# Side-chain requirements of a minibinder against a fabid cupin

## The covered surface

The binder covers a largely hydrophobic surface, made mostly of β-strands, near the N-terminus of a cupin type-1 domain-containing protein from fabids. All structures and changes in binding described here come from computation, and none was observed experimentally.

Target sequence: MIWFYGAVTCASLHVGEIRPGKLRGNHRHHDCNETFVIWGAATKFRLENNEVADNGYAEVTIGKDEVAVAASPSHKAHALINVDPIRSTFIIGCQDSVISYNASSSDFNVWKDL

Starting sequence of the 75-residue minibinder: GSETVYLVDANGKTYEFTFPDSDDDDGDYTADITIDEDGNFKDIKYHKADDDDDDDDDDDDDDDDEKRIKIKQLN

The two are predicted to dock like this:
């Protein structure tokens, strides 16, 4: 049982499970800030960082026994990658607007290595 | 087993999420849940196990509770 308490206002919640070796995201939303709670498995969180290059990024690895909170601002691409061979990653994402999954409001397949 | 998680927002609204029991293929569903201005559950839209490759325009075309993430508003 896990309790999350925060001051973030959510218009929408994205919830899911990421199986071993799978990923979610690799996309950018133009009009939505997202905050994720991430746990369950060894998981990489990748966030766009254009200080170095177009579609450049920073990554952190969340351990299988850790619970992490990670923010993906609007216009920054993110990905959540389950690098655990056995366990599933669970996510709850708080979205401050309702996301439209169309090309006018989101960019897909941002990083080619994913 | 299943995972049960509780979320409390800034106004004290509490939501219980239940992730389905782990099966090899059944546990990859995701959902987008819409909350109204008063913090009340409004809508839920489910997506298949694959990441973003088949978005559905229908409100809810899958109805099998045992393979679905469940949300319960507690207050």
């Amino acid at each position: 049982m896990i309790w999350f308490y925060g001051a973030v206002t959510c218009a929408s919640l994205h919830v899911g499970e990421i199986r071993p070796g799978k990923l979610r995201g690799n996309h950018r939303h133009h009009d939505c800030n997202e905050t994720f709670v991430i746990w369950g498995a060894a998981t990489k969180f990748r966030l766009e960082n254009n200080e170095v290059a177009d579609n450049g990024y920073a990554e952190v690895t969340i351990g299988k026994d850790e619970v992490a909170v990670a923010a993906s601002p609007s216009h920054k691409a993110h990905a959540l990658i389950n690098v655990d061979p056995i366990r599933s990653t669970f996510i709850i994402g708080c979205q401050d607007s309702v996301i439209s999954y169309n090309a006018s409001s989101s960019d897909f397949n941002v990083w080619k290595d994913l | 087993g299943s995972e049960t998680v509780y979320l409390v927002d800034a106004n004290g609204k509490t939501y219980e999420f239940t992730f389905p029991d782990s099966d090899d293929d059944d546990g990859d569903y995701t959902a987008d849940i819409t909350i109204d201005e008063d913090g009340n559950f409004k809508d839920i839209k489910y997506h298949k196990a694959d990441d973003d490759d088949d978005d559905d325009d229908d409100d809810d075309d899958d109805d099998d509770d045992e393979k679905r993430i469940k949300i319960k508003q507690l207050n």

Binder strand 1 pairs through its backbone with target I2 and F4, and strand 3 with target A11, L13 and V15. Strand 2 lays F17 and F19 against a patch that includes target V15, W39, F90 and I92. Each variant is compared with the parent, the best design so far, which is replaced only when a variant improves on it.

## The polar edge and the hydrophobic patch

The first variant, S22->N, leaves predicted affinity essentially unchanged and is not kept. Either side chain at this binder loop position only grazes target R19.

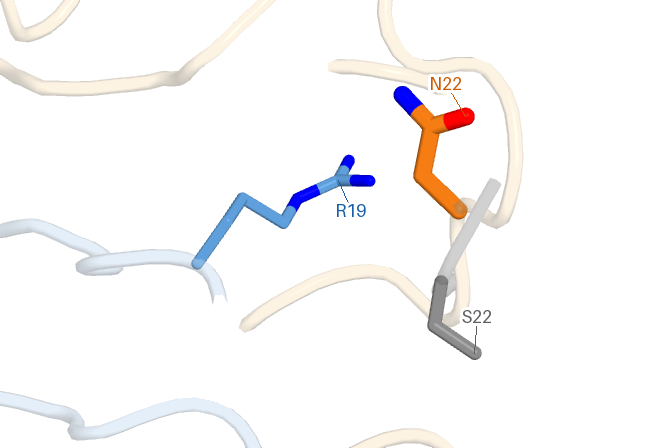
S22->N near target R19, with the old side chain gray, the new one orange and target residues blue. Here and below, any dashes link polar atoms that lie close in one sampled model; the text follows the consensus of the predictions, so the two can differ.

With T30->F, predicted affinity increases, and the variant becomes the parent. On strand 3, threonine packs against target H14, G16 and R24, and phenylalanine extends these contacts to E17. The ring probably covers more of the surface exposed by the glycine, which has no side chain.

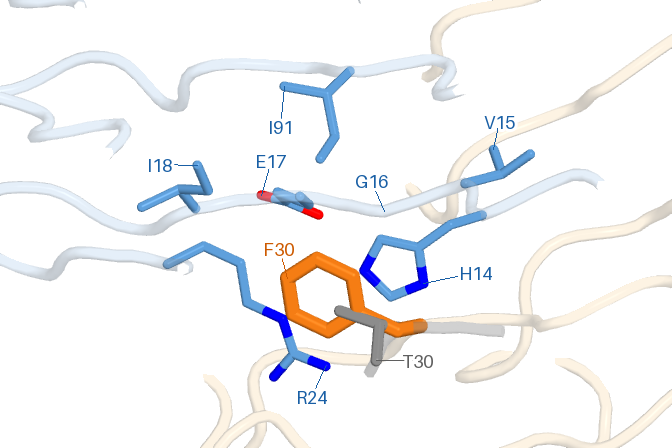
T30->F with target H14, G16, E17 and R24.

Combining L7->F and D9->N on strand 1 increases predicted affinity, and both are carried forward. Leucine lies against target L13, whereas phenylalanine reaches C10 and I92, and binder Y15 now packs on L13. N9, like the aspartate, merely brushes the target. Fuller hydrophobic packing is a plausible cause, although the substitutions are not tested separately.

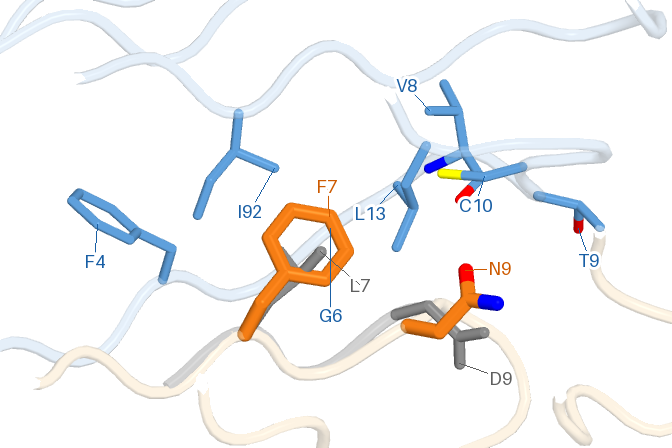
L7->F and D9->N with target G6, V8, C10, L13 and I92.

Y6->L with I33->W decreases predicted affinity sharply, leaving no reliable model of the complex. In the parent, Y6 packs on target M1 and W3 and pairs with I2 and F4, while I33 pairs with and packs on target L13. Both paired strands are altered, so either substitution could be responsible.

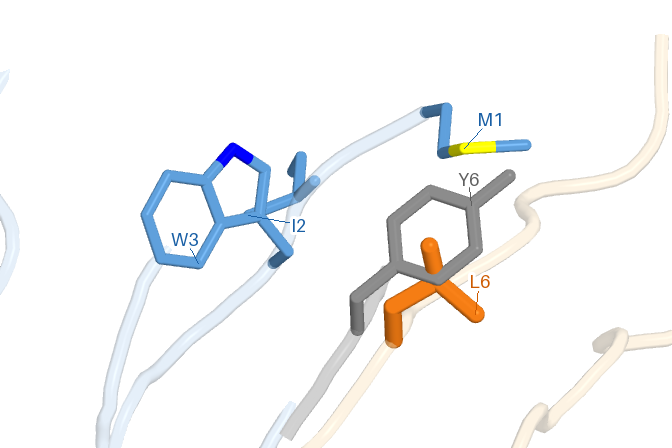
Y6->L with target M1, I2 and W3.

Predicted affinity increases with Y29->R and D43->K, giving a new parent. Tyrosine on strand 3 hardly meets the target, but arginine packs on target E17, forms a salt bridge with it and pairs with its backbone. Position 43, on strand 4, has no lasting contact before or after. Arginine is the likelier contributor, though lysine could act through overall charge.

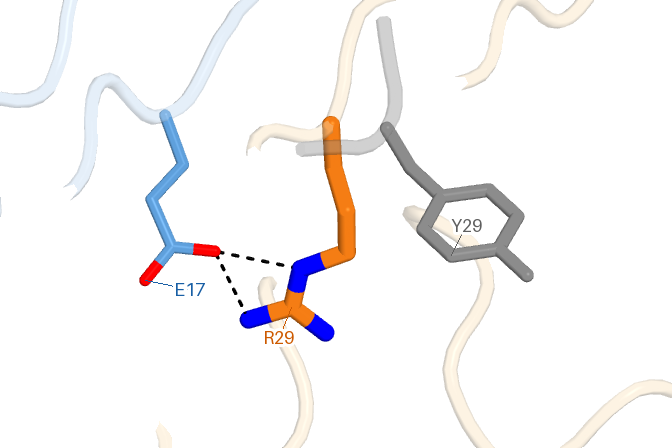
Y29->R with target E17.

## Strands 1 to 3 and their neighbours

F19->H with A31->R brings a large decrease in predicted affinity, and no binding mode can be assigned with confidence. The parent's F19 rests on target G16, E17 and F90, and A31 pairs with target V15. Histidine may be too polar for this patch, or arginine too large for the space beside V15.

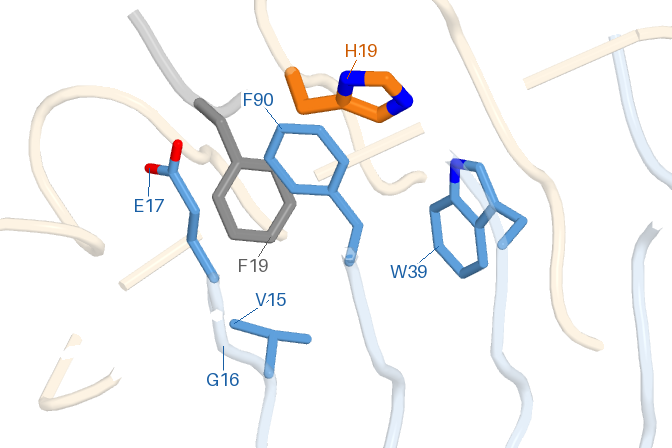
F19->H with target G16, E17, W39 and F90.

For E3->Y with N9->L, predicted affinity decreases. Tyrosine keeps the glutamate's packing on target F90 but loses its hydrogen bond to W39. Leucine gains contact with target C10, yet binder V5 leaves target I92 and binder Y15 leaves L13. The added hydrophobicity apparently fails to offset these losses.

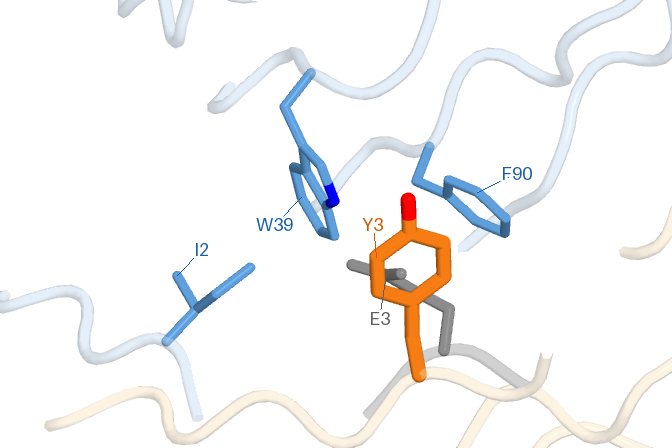
E3->Y with target I2, W39 and F90.

R29->H and D32->Y together decrease predicted affinity. Histidine gives up the salt bridge and backbone pairing with target E17. Tyrosine trades the aspartate's hydrogen bond to target H14 for bonds to S12 and the I99 backbone, and packs on S12 and H14. A decrease despite these gains suggests that R29 matters.

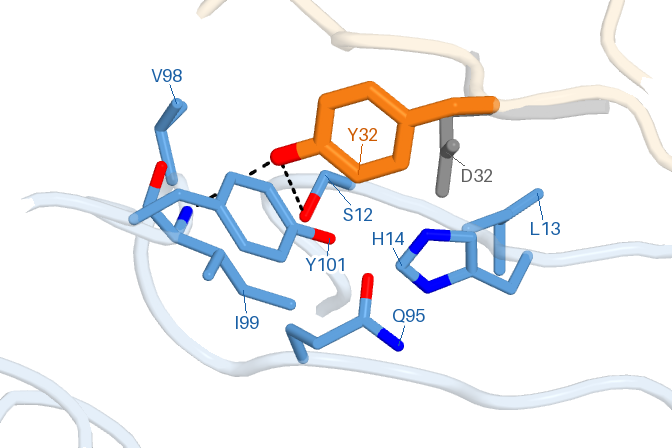
D32->Y with target S12, H14 and I99.

Predicted affinity decreases steeply with V5->S and I69->Y. Valine fits among target I2, F4, W39 and I92, where the small, polar serine holds no contact. Loop residue 69, as tyrosine, stays on target V15 and reaches G16 and the E17 backbone. The binder shifts, and its E3 leaves target W39 and F90; either substitution might drive the movement.

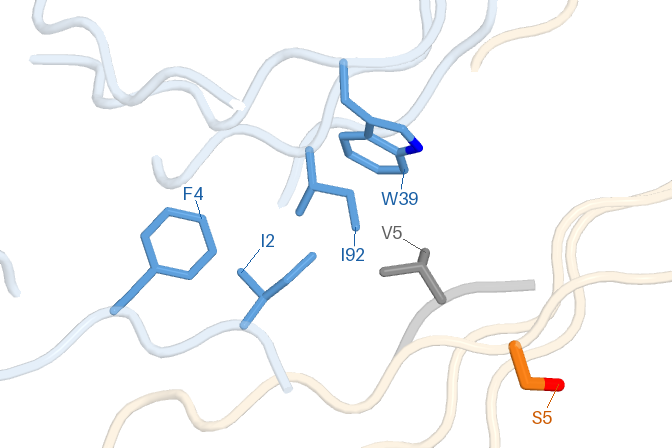
V5->S with target I2, F4, W39 and I92.

The variant carrying F19->P and R29->Q shows a large decrease in predicted affinity and yields no dependable complex. It removes both the ring on target F90 and the positive charge beside target E17. Proline, lacking a backbone NH, may also distort strand 2.

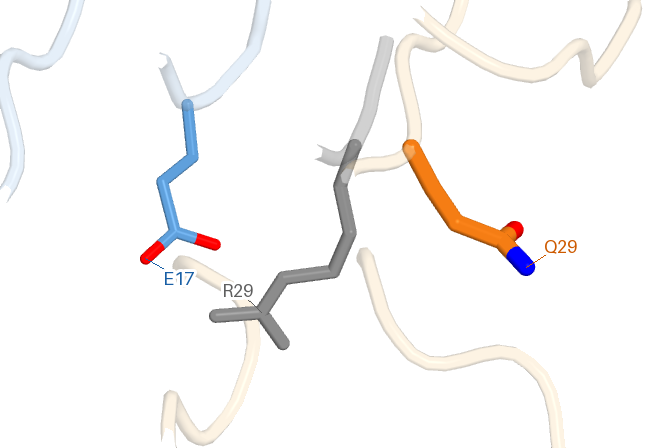
R29->Q with target E17.

Y6->H with F17->A decreases predicted affinity. Histidine only skims target residues M1 to F4, without the tyrosine's backbone pairing, and alanine loses the phenylalanine's packing on target V15 and I92. Both losses probably loosen the hydrophobic part of the interface.

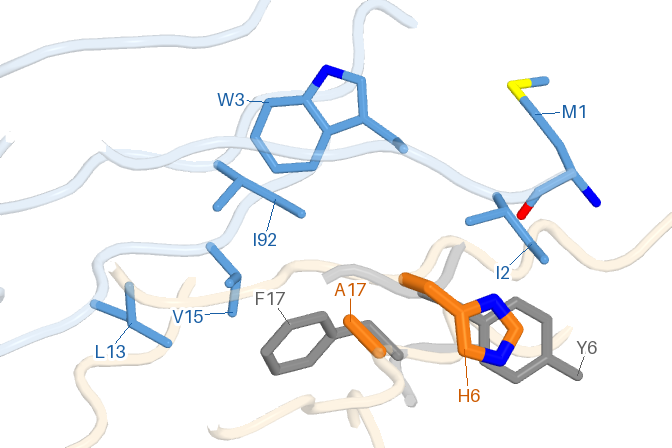
Y6->H and F17->A with target M1, I2, W3, V15 and I92.

Under F17->W and G27->M, predicted affinity decreases greatly. Tryptophan keeps target V15 but exchanges I92 for L13, while methionine loses the loop glycine's faint contact with target R19. Binder V5 and Y6 both lose their hold on target F4. The larger ring may pry strand 1 away, or the loop may need glycine's flexibility.

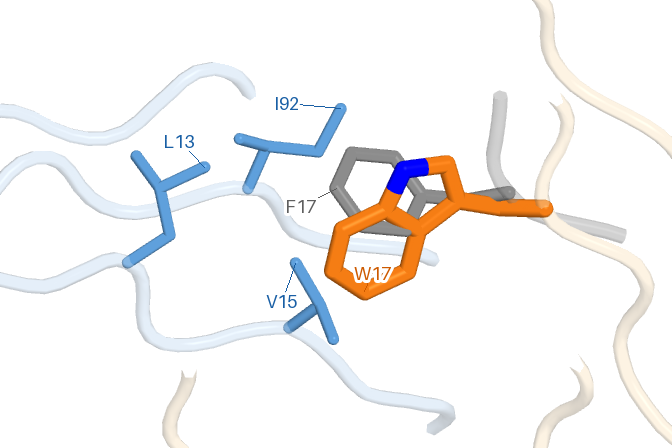
F17->W with target L13, V15 and I92.

## The target's N-terminus and the flanking strands

Y6->N with D52->Q makes no appreciable difference to predicted affinity, so the parent stands. Asparagine loses target M1 but retains packing on W3 and backbone pairing with I2 and F4. Loop residue 52, previously without a stable contact, now meets target F108. Unless that gain masks a loss, the pairing at position 6 matters more than the ring.

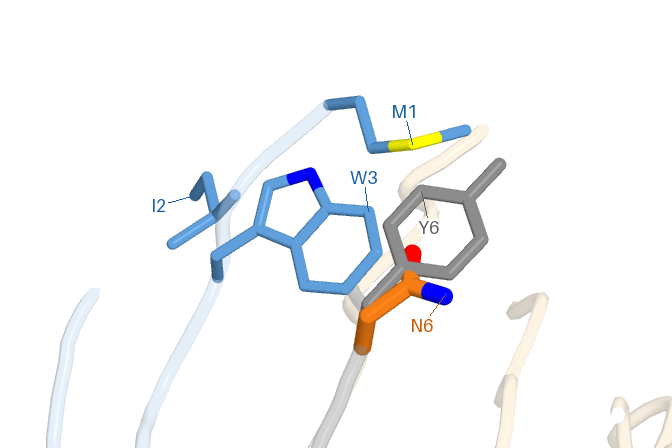
Y6->N with target M1, I2 and W3.

When Y6->L is combined with A10->V, predicted affinity decreases. Leucine packs on target W39 and I92, abandoning the pairing with I2 and F4. Valine, in the adjoining loop, meets target C10 and L13 in place of A7 and loses the backbone bond to target V8. Strand 1 appears to slip from its original alignment.

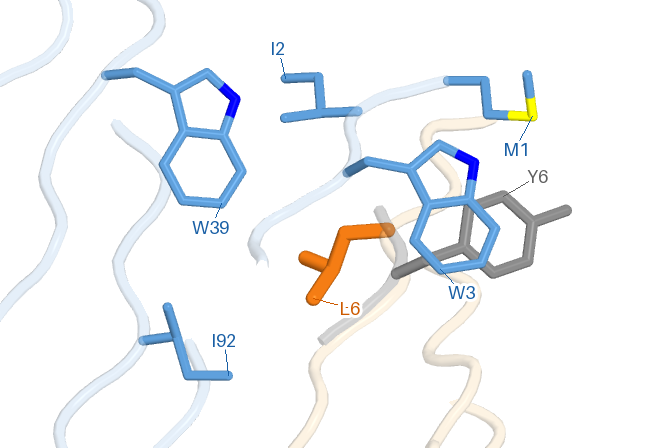
Y6->L with target M1, I2, W3, W39 and I92.

A large decrease in predicted affinity follows Y6->V with F30->V. V6 lies on target W39 without the backbone pairing, and the binder shifts. Of the phenylalanine's contacts with target H14, G16, E17, I18 and R24, V30 keeps only R24. This agrees with the earlier benefit of a ring at position 30, although position 6 may share the cost.

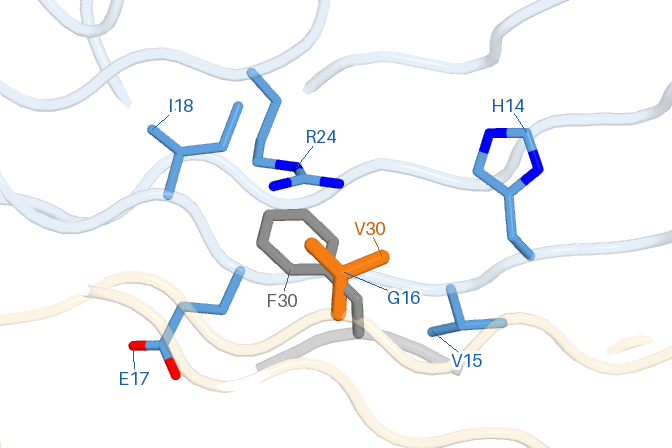
F30->V with target H14, G16, E17, I18 and R24.

Predicted affinity holds about level with V5->A and D26->R, and neither is retained. Alanine keeps target W39 but loses I2, F4 and I92. In the loop, arginine forms a salt bridge with target E17 and packs near the like charge of R19, which aspartate only grazed. Gains and losses may cancel, or position 5 may tolerate a smaller nonpolar residue.

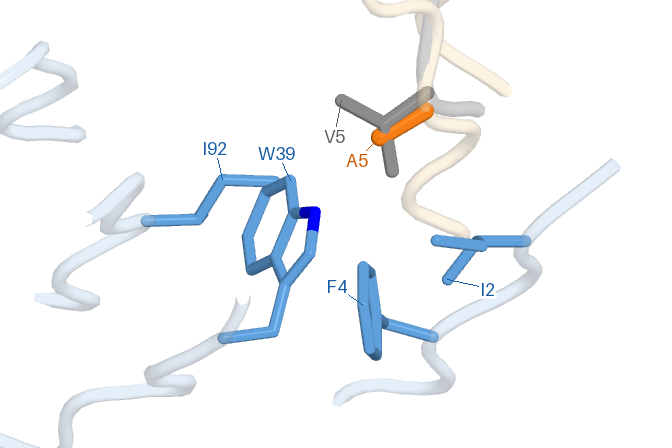
V5->A with target I2, F4, W39 and I92.

T4->P with A31->Q decreases predicted affinity. The parent's T4 and A31 pair with target I2 and V15, respectively, but neither replacement keeps a contact, and the binder sits in a different orientation. Proline cannot donate a backbone hydrogen bond, and glutamine may crowd strand 3.

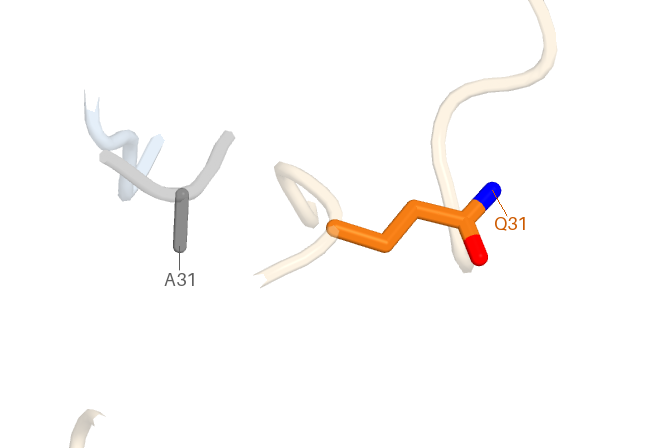
A31->Q with the old binder laid onto the new pose and no target residue close enough to draw.

Predicted affinity increases with D25->P and T34->H, and both are kept. Aspartate has no persistent contact, whereas the proline backbone bonds to target K22, and binder S22 and D24 gain backbone bonds to target R19. Proline may fix this loop in a suitable shape. On strand 3, histidine packs on target V98, which threonine scarcely reaches, so either substitution could contribute.

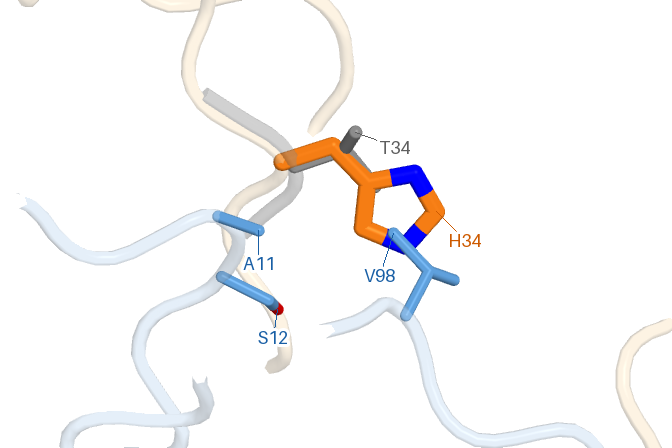
T34->H with target A11, S12 and V98.

V8->F with A31->W decreases predicted affinity severely, and the complex can no longer be modelled with confidence. In the parent, binder V8 packs on target W3 and Y5 and pairs with F4 and G6, while A31 pairs with target V15. Bulky rings may prevent the strands from approaching closely enough to pair.

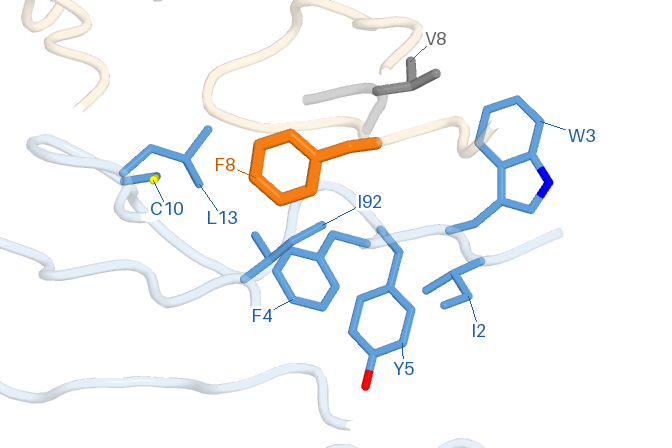
V8->F with target W3, F4 and Y5.

## The interface as a whole

The best design carries L7->F, D9->N, D25->P, Y29->R, T30->F, T34->H and D43->K. Its interface is modelled confidently, and its predicted affinity is far above that of the starting design.

Final sequence: GSETVYFVNANGKTYEFTFPDSDDPDGDRFADIHIDEDGNFKKIKYHKADDDDDDDDDDDDDDDDEKRIKIKQLN

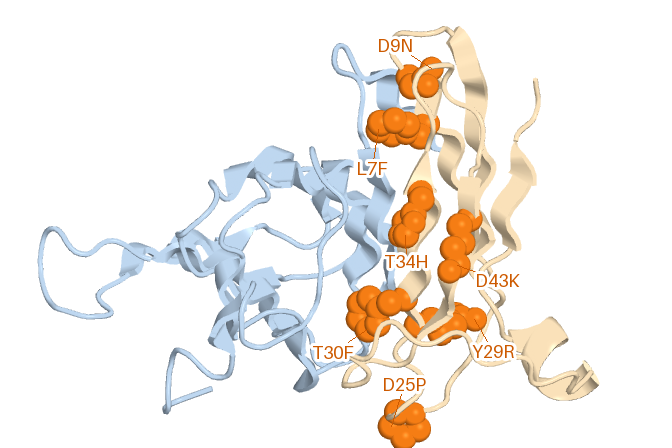
The final complex, with the target pale blue, the binder pale orange and side chains that differ from the start as orange spheres.

The predictions favor a binder whose strand 1 pairs with target I2, F4 and G6, and whose strand 3 pairs along target A11 to E17. Between them, the hydrophobic patch suits a small nonpolar residue at binder position 5 and phenylalanines at 7, 17 and 19, with E3 bonding to target W39. Position 6 accepts tyrosine or asparagine, both of which preserve the pairing. At the polar edge, the models favor an aromatic ring at 30 over target G16 and arginine at 29 against target E17, along with proline at 25 and histidine at 34 as a pair. Only the benefit of F30 is shown in isolation.

The predictions disfavor variants with proline in a strand, anything larger than alanine at 31, added bulk at 8 or 33, or replacement of F17, F19 or R29. These cautions all rest on double substitutions, but together they suggest that new side-chain contacts seldom repay a loss of backbone pairing.